# Sequence changes in a nanobody against a PAAR repeat-containing protein

The target was a PAAR repeat-containing protein from Pseudomonadota.

Target sequence: MKSVVRLGDTTDHGGSVIESIPHTNLNGKPMAGKGNLVMCPLCKGPFPIVEGSSTYSVNGVAVALDGMKTACGASLIASGSRASVHR

Starting nanobody, numbered sequentially along the chain: QVQLQESGGGLVQAGGSLRLSCTTSGRTSSLIAISWFRQAPGEEREFVGAISLRYGTADYADSVKGRFTISRDNAKNTFYLQMNSLKTEDTAVYYCAATDRRNYGSGKPYYYWGQGTQVTVSS

The predicted pose of the binder on its target:
Amino acid sequence: MKSVVRLGDTTDHGGSVIESIPHTNLNGKPMAGKGNLVMCPLCKGPFPIVEGSSTYSVNGVAVALDGMKTACGASLIASGSRASVHR
Amino acid sequence: QVQLQESGGGLVQAGGSLRLSCTTSGRTSSLIAISWFRQAPGEEREFVGAISLRYGTADYADSVKGRFTISRDNAKNTFYLQMNSLKTEDTAVYYCAATDRRNYGSGKPYYYWGQGTQVTVSS
Repeated sequence: MKSVVRLGDTTDHGGSVIESIPHTNLNGKPMAGKGNLVMCPLCKGPFPIVEGSSTYSVNGVAVALDGMKTACGASLIASGSRASVHR
Repeated sequence: QVQLQESGGGLVQAGGSLRLSCTTSGRTSSLIAISWFRQAPGEEREFVGAISLRYGTADYADSVKGRFTISRDNAKNTFYLQMNSLKTEDTAVYYCAATDRRNYGSGKPYYYWGQGTQVTVSS
């Protein structure tokens, strides 16, 4: 089971997700999906998320999950909201 | 075929403010982001920040975060770089650049570049 990536989540390149799927909300932040942009300081620019869940889509957009890749090769890091929900 | 033109550069004292403009024209419907870069003499071109065209969300390099802001006008063909609390280290030619989603060959964005505008911060 993997956590959903949301607006503002980071990457292993030190980047951050700057786009989201419109009109979504998961624990206070909108969800991100395939095609949404990540700002990457290491690779110097915006890069789209290139992977998405094969089983979970919202408004026709495959939802991005923890560990999925951006076009520059960065791995998405879903926030700790999953751990907070269990407590 | 996207054209970008920067304007608003000039001479400003340290601690001052300046607003740069980037006007886009041509085939802009497939653009996904506008980025700002800068290049000082003898240095590599440095990423300053970018704004999503779809959502208007922006992020910045650490060296300018909290001092610089990227925004878009209501006509959505002009983007601004508001530069506050300027330092002599901010002296550079500033470029705007546009990204088209289809142009990510080898995982790297292809940029359409403006001509650049000089910003000089005097002490």

All structures were predicted, and the binding outcomes were computed from them rather than measured.

## Step 1. T99V and G105D

The T99V/G105D variant was predicted to bind more weakly than the starting baseline. Binder T99 had grazed target P46, while G105 had no consistent partner. The variant could not be placed reliably on the target, leaving the loss unexplained.

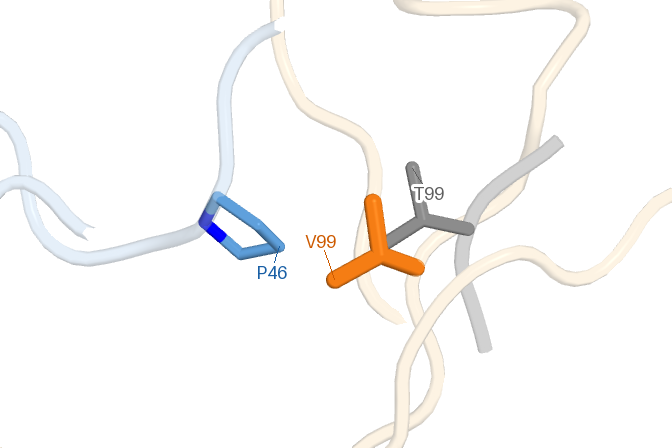
T99V near target P46, with the old side chain gray, the new one orange and target residues blue. Here and below, any dashes link polar atoms that lie close in one sampled model; a bond that most other predictions lack is treated as absent in the text.

## Step 2. R101S and Y104I

The R101S/Y104I variant was expected to lose affinity. In CDR3, R101 and Y104 had hydrogen-bonded to the target backbone at G35 and P46, respectively, and Y104 had also rested against target P46, F47 and P48. The shorter replacements may have surrendered these contacts, although their binding geometry was uncertain.

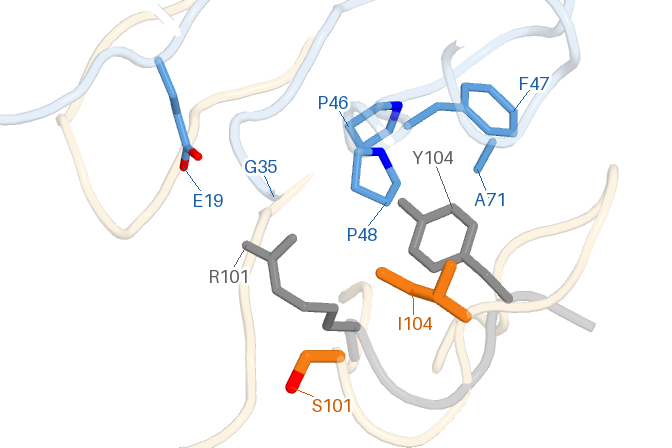
R101S and Y104I overlaid on the baseline pose, near target G35, P46, F47 and P48.

## Step 3. I32L and G107D

The modelled outcome of I32L with G107D was a large loss. Binder I32 had packed against target L37, and binder G107 had skimmed target F47, A71 and C72. Altered branching or a charge beside this nonpolar patch could have been responsible, but no dependable pose emerged.

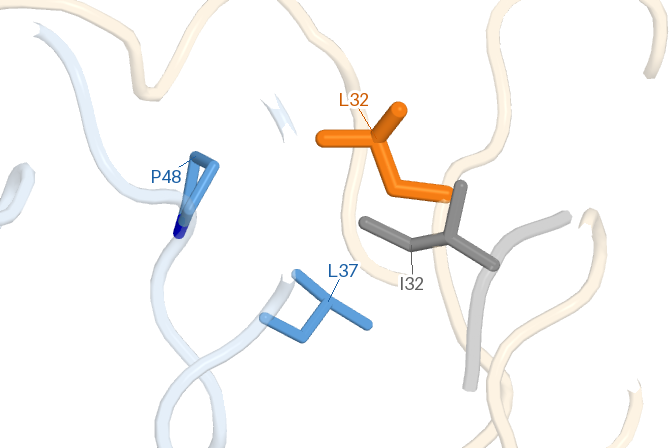
I32L near target L37 and P48.

## Step 4. Y55D and T99S

Y55D with T99S was a probable large improvement by prediction, and the variant became the baseline. Binder D55 kept the tyrosine's contact with target E19 and its hydrogen bond to the S20 backbone, but lost target P22. Binder R54 gained a bond to that same backbone, while S99, like threonine, only grazed target P46. A smaller residue at 55 may have let CDR2 settle more favorably, though neither change was tested alone.

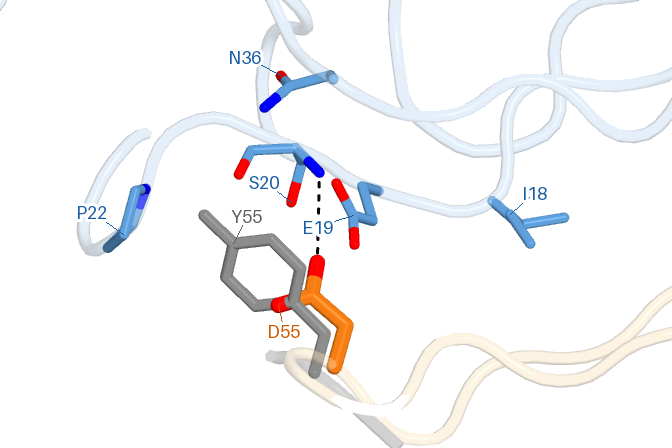
Y55D near target E19, S20 and P22.

## Step 5. D55W and S99G

The computed binding call for D55W with S99G was a large loss, with no reliable pose. Tryptophan might have crowded target E19 and S20, where aspartate had fitted, and glycine might have loosened CDR3 near target P46.

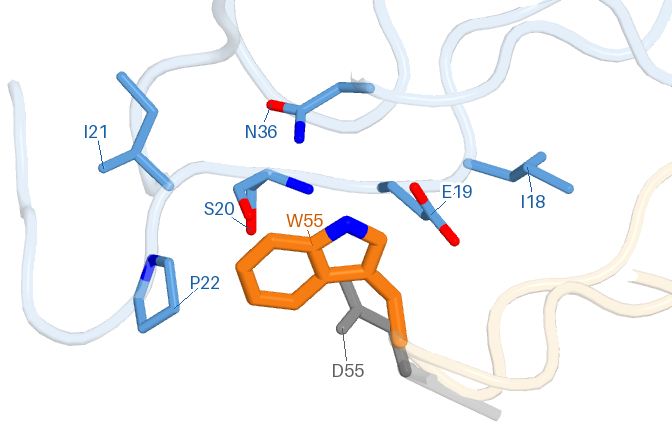
D55W overlaid on the baseline pose, near target E19, S20 and P22.

## Step 6. A50V

The A50V variant was predicted to bind more strongly than the baseline and replaced it. Alanine at this CDR2 position had contacted target P46, whereas valine reached both P46 and M39. Its two extra methyl groups probably filled space between these nonpolar side chains.

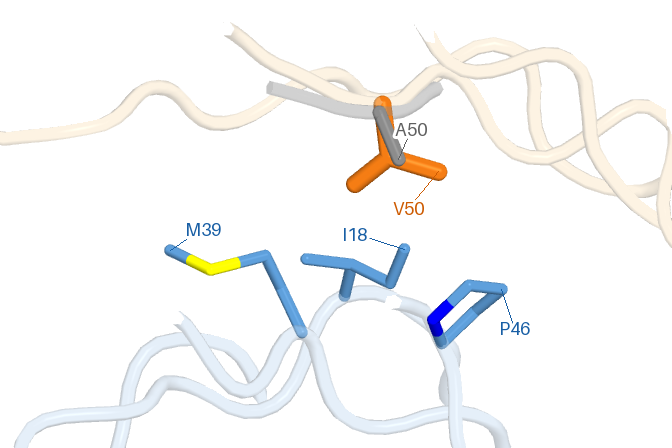
A50V near target I18, M39 and P46.

## Step 7. G107T

The G107T variant was expected to lose affinity. Threonine added a marginal contact with target C72 to those with F47 and A71. However, binder V50 and Y104 both lost their packing against target P46, and Y104 lost its hydrogen bond there. Added bulk in CDR3 may have shifted the binder away from this proline.

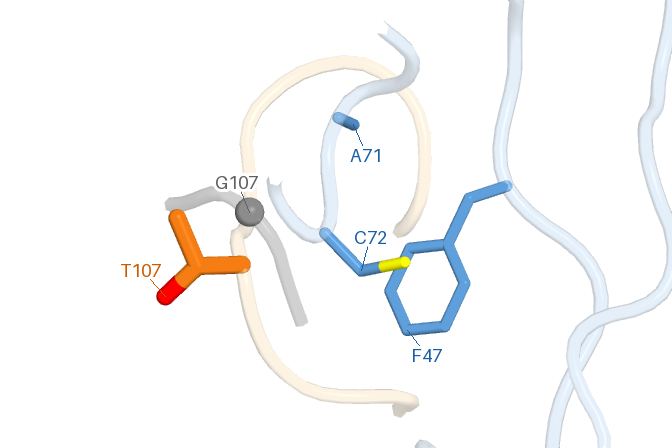
G107T near target F47, A71 and C72.

## Step 8. G107A and K108Q

The modelled outcome of G107A with K108Q was a large loss. Alanine kept glycine's faint contacts, and glutamine brushed target F47, where lysine had no steady contact. Binder F37, T57 and S99 gained packing against target M39, L7 and P46, respectively, while binder F47, V50 and D59 lost it against target K44, P46 and M39. The interface appeared to have rearranged unfavorably.

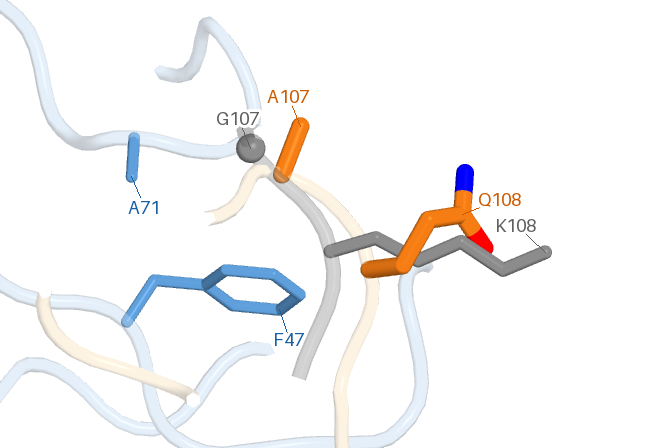
G107A and K108Q near target F47 and A71.

## Step 9. S99G

S99G alone was predicted to be a severe impairment and gave no trustworthy pose. Serine's slight contact with target P46 did not explain so large an effect. Glycine may have made the base of CDR3 too flexible. The result also meant that the loss in step 5 could not be assigned to D55W.

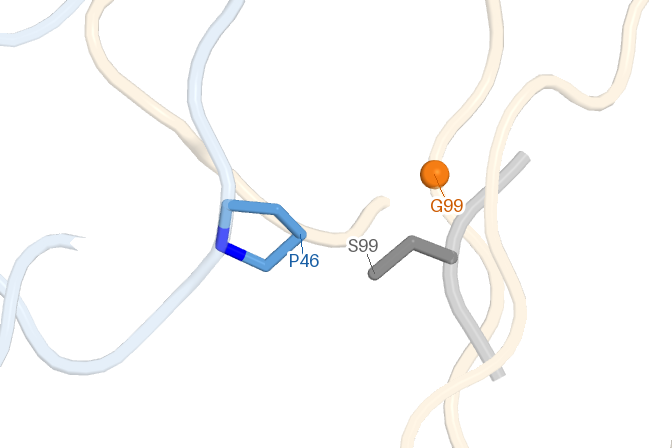
S99G near target P46.

## Step 10. R54K and S99L

The computed binding call for R54K with S99L was a large loss. Binder R54 had lain against target E19 and bonded to the S20 backbone. Lysine may not have reproduced that bond, or leucine may have been too bulky near target P46. The complex was too uncertain to distinguish these explanations.

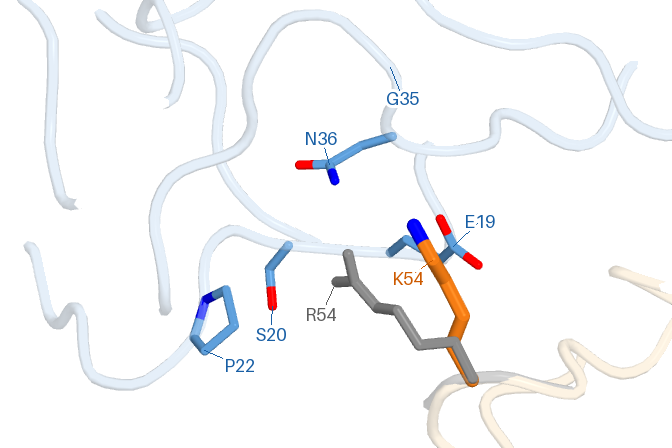
R54K overlaid on the baseline pose, near target E19 and S20.

## Step 11. D55Y and S99T

The D55Y/S99T variant was predicted to bind far more weakly than the baseline. Tyrosine added packing against target S20 and P22, and threonine still grazed target P46, but binder R54 lost its bond to the target S20 backbone. This reversal of step 4 suggested that the bond was worth more than the extra aromatic packing, although position 99 could also have contributed.

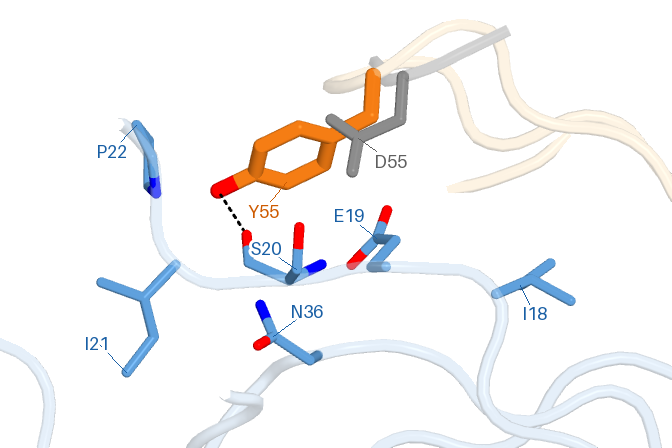
D55Y near target E19, S20 and P22.

## Step 12. R54K and Y104Q

The R54K/Y104Q variant was expected to lose affinity. Lysine stayed against target E19 but lacked the S20 backbone bond. Glutamine retained target P48 but lost P46 and F47. Arginine's branched hydrogen-bonding tip and tyrosine's broad ring plausibly suited these sites better, though their contributions were not separated.

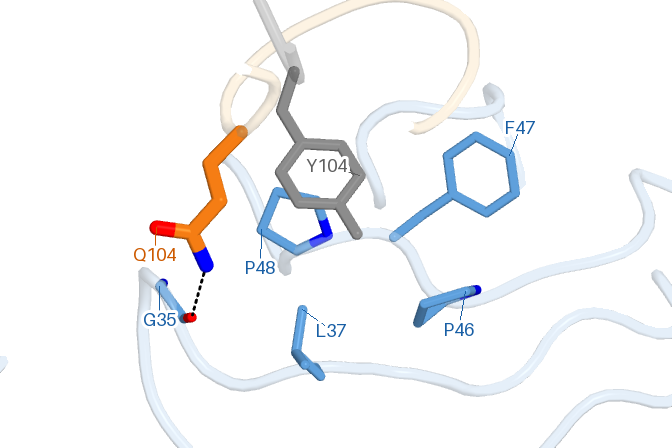
Y104Q near target P46, F47 and P48.

## Step 13. Y111Q

The modelled outcome of Y111Q was a large loss. This CDR3 tyrosine had packed against target P46, whereas glutamine found no stable partner. Binder P109 gained contact with target G45, but binder F47, V50 and D55 lost packing against target K44, P46 and E19, respectively. The ring therefore seemed to help seat the wider interface.

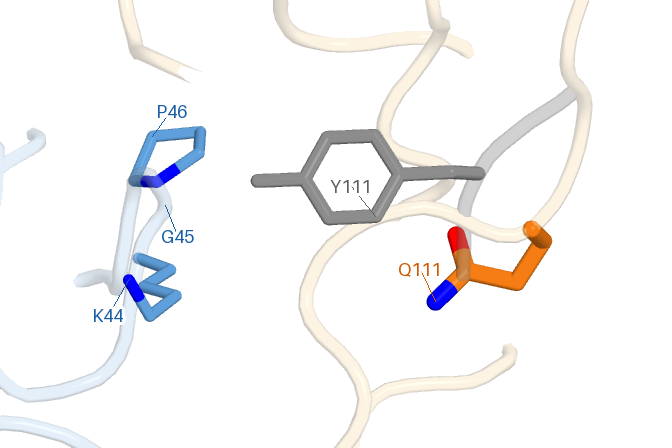
Y111Q near target K44, G45 and P46.

## Step 14. T57I

T57I was computed to be a probable improvement and was carried into the baseline. Threonine in CDR2 had packed against target I18 and bonded to its backbone. Isoleucine gave up the bond but contacted both I18 and L7 of the target. Covering these hydrophobic side chains apparently outweighed the lost polar interaction.

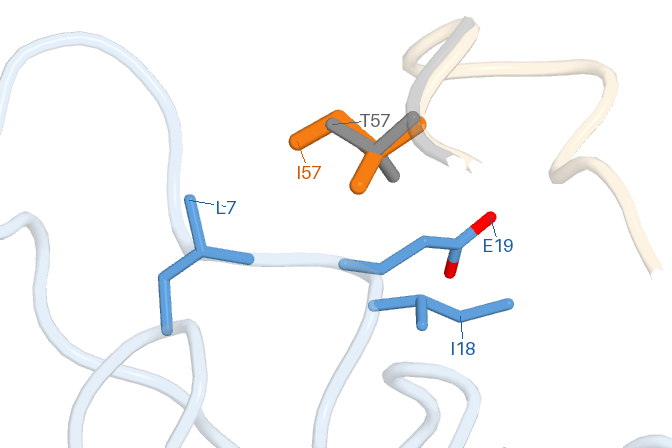
T57I near target L7, I18 and E19.

## Step 15. S52H

The computed binding call for S52H was a large loss. This CDR2 serine had nestled against target E19 and hydrogen-bonded to it. Histidine can also donate a hydrogen bond, but its ring was perhaps too large for the site. No reliable pose was available to confirm this.

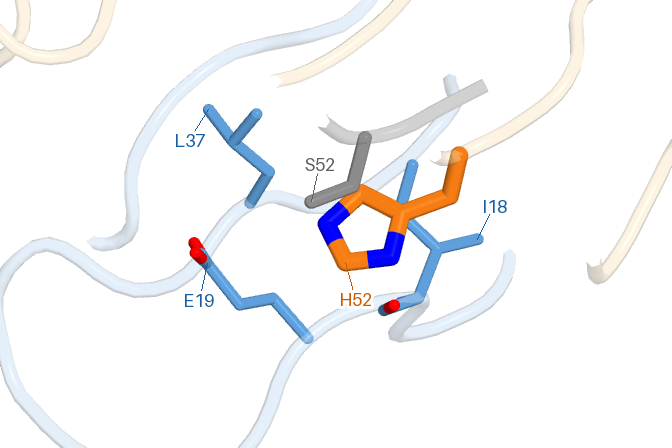
S52H near target I18, E19 and L37.

## Step 16. S35W

The S35W variant was predicted to bind far more weakly than the baseline. Serine at this CDR1 position had only brushed target P46. The variant's placement was uncertain, but tryptophan may have crowded the binder residues surrounding that proline.

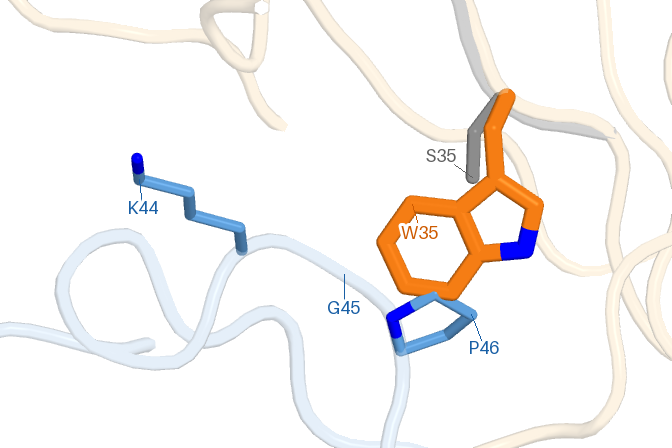
S35W overlaid on the baseline pose, near target K44, G45 and P46.

## Final design and target preferences

The best design was the step 14 baseline, which carried A50V, Y55D, T57I and T99S. It had a confidently modelled interface and was predicted to bind far more strongly than the starting nanobody.

Final sequence: QVQLQESGGGLVQAGGSLRLSCTTSGRTSSLIAISWFRQAPGEEREFVGVISLRDGIADYADSVKGRFTISRDNAKNTFYLQMNSLKTEDTAVYYCAASDRRNYGSGKPYYYWGQGTQVTVSS

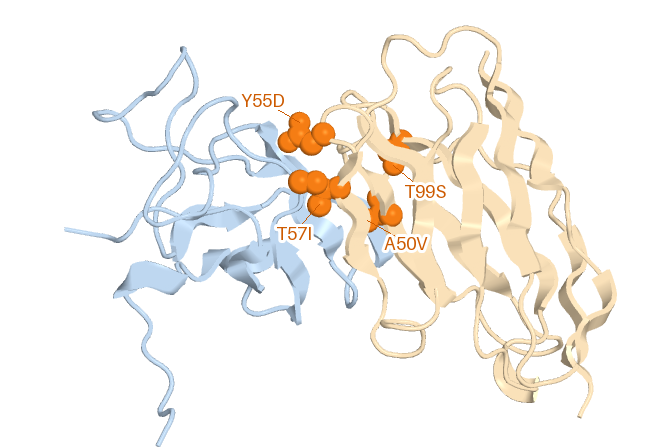
The final complex, with the target pale blue, the binder pale orange and side chains differing from the start as orange spheres.

The predictions favored nonpolar coverage of the target's exposed hydrophobic residues. Branched aliphatic side chains suited binder position 50, against target M39 and P46, and position 57, against target L7 and I18. Aromatic Y104 and Y111 in CDR3 combined packing around target P46 with backbone hydrogen bonds. Binder I32, A33, F37, F47, D59 and P109 supplied further contacts, but none was varied alone.

Near target E19 and S20, the predictions favored a polar CDR2, with a small hydrogen-bonding serine at 52, arginine at 54 and aspartate at 55. In CDR3, they favored serine at 99 and glycine at 107. The preferences at 54, 55 and 104 rested only on paired changes.

The predictions argued against added bulk at binder positions 35, 52 and 107, glycine at 99, and removal of the tyrosine rings at 104 and 111. Positions with only faint target contact were not necessarily free to change, and new contacts tended to be disfavored when they cost existing packing around target P46.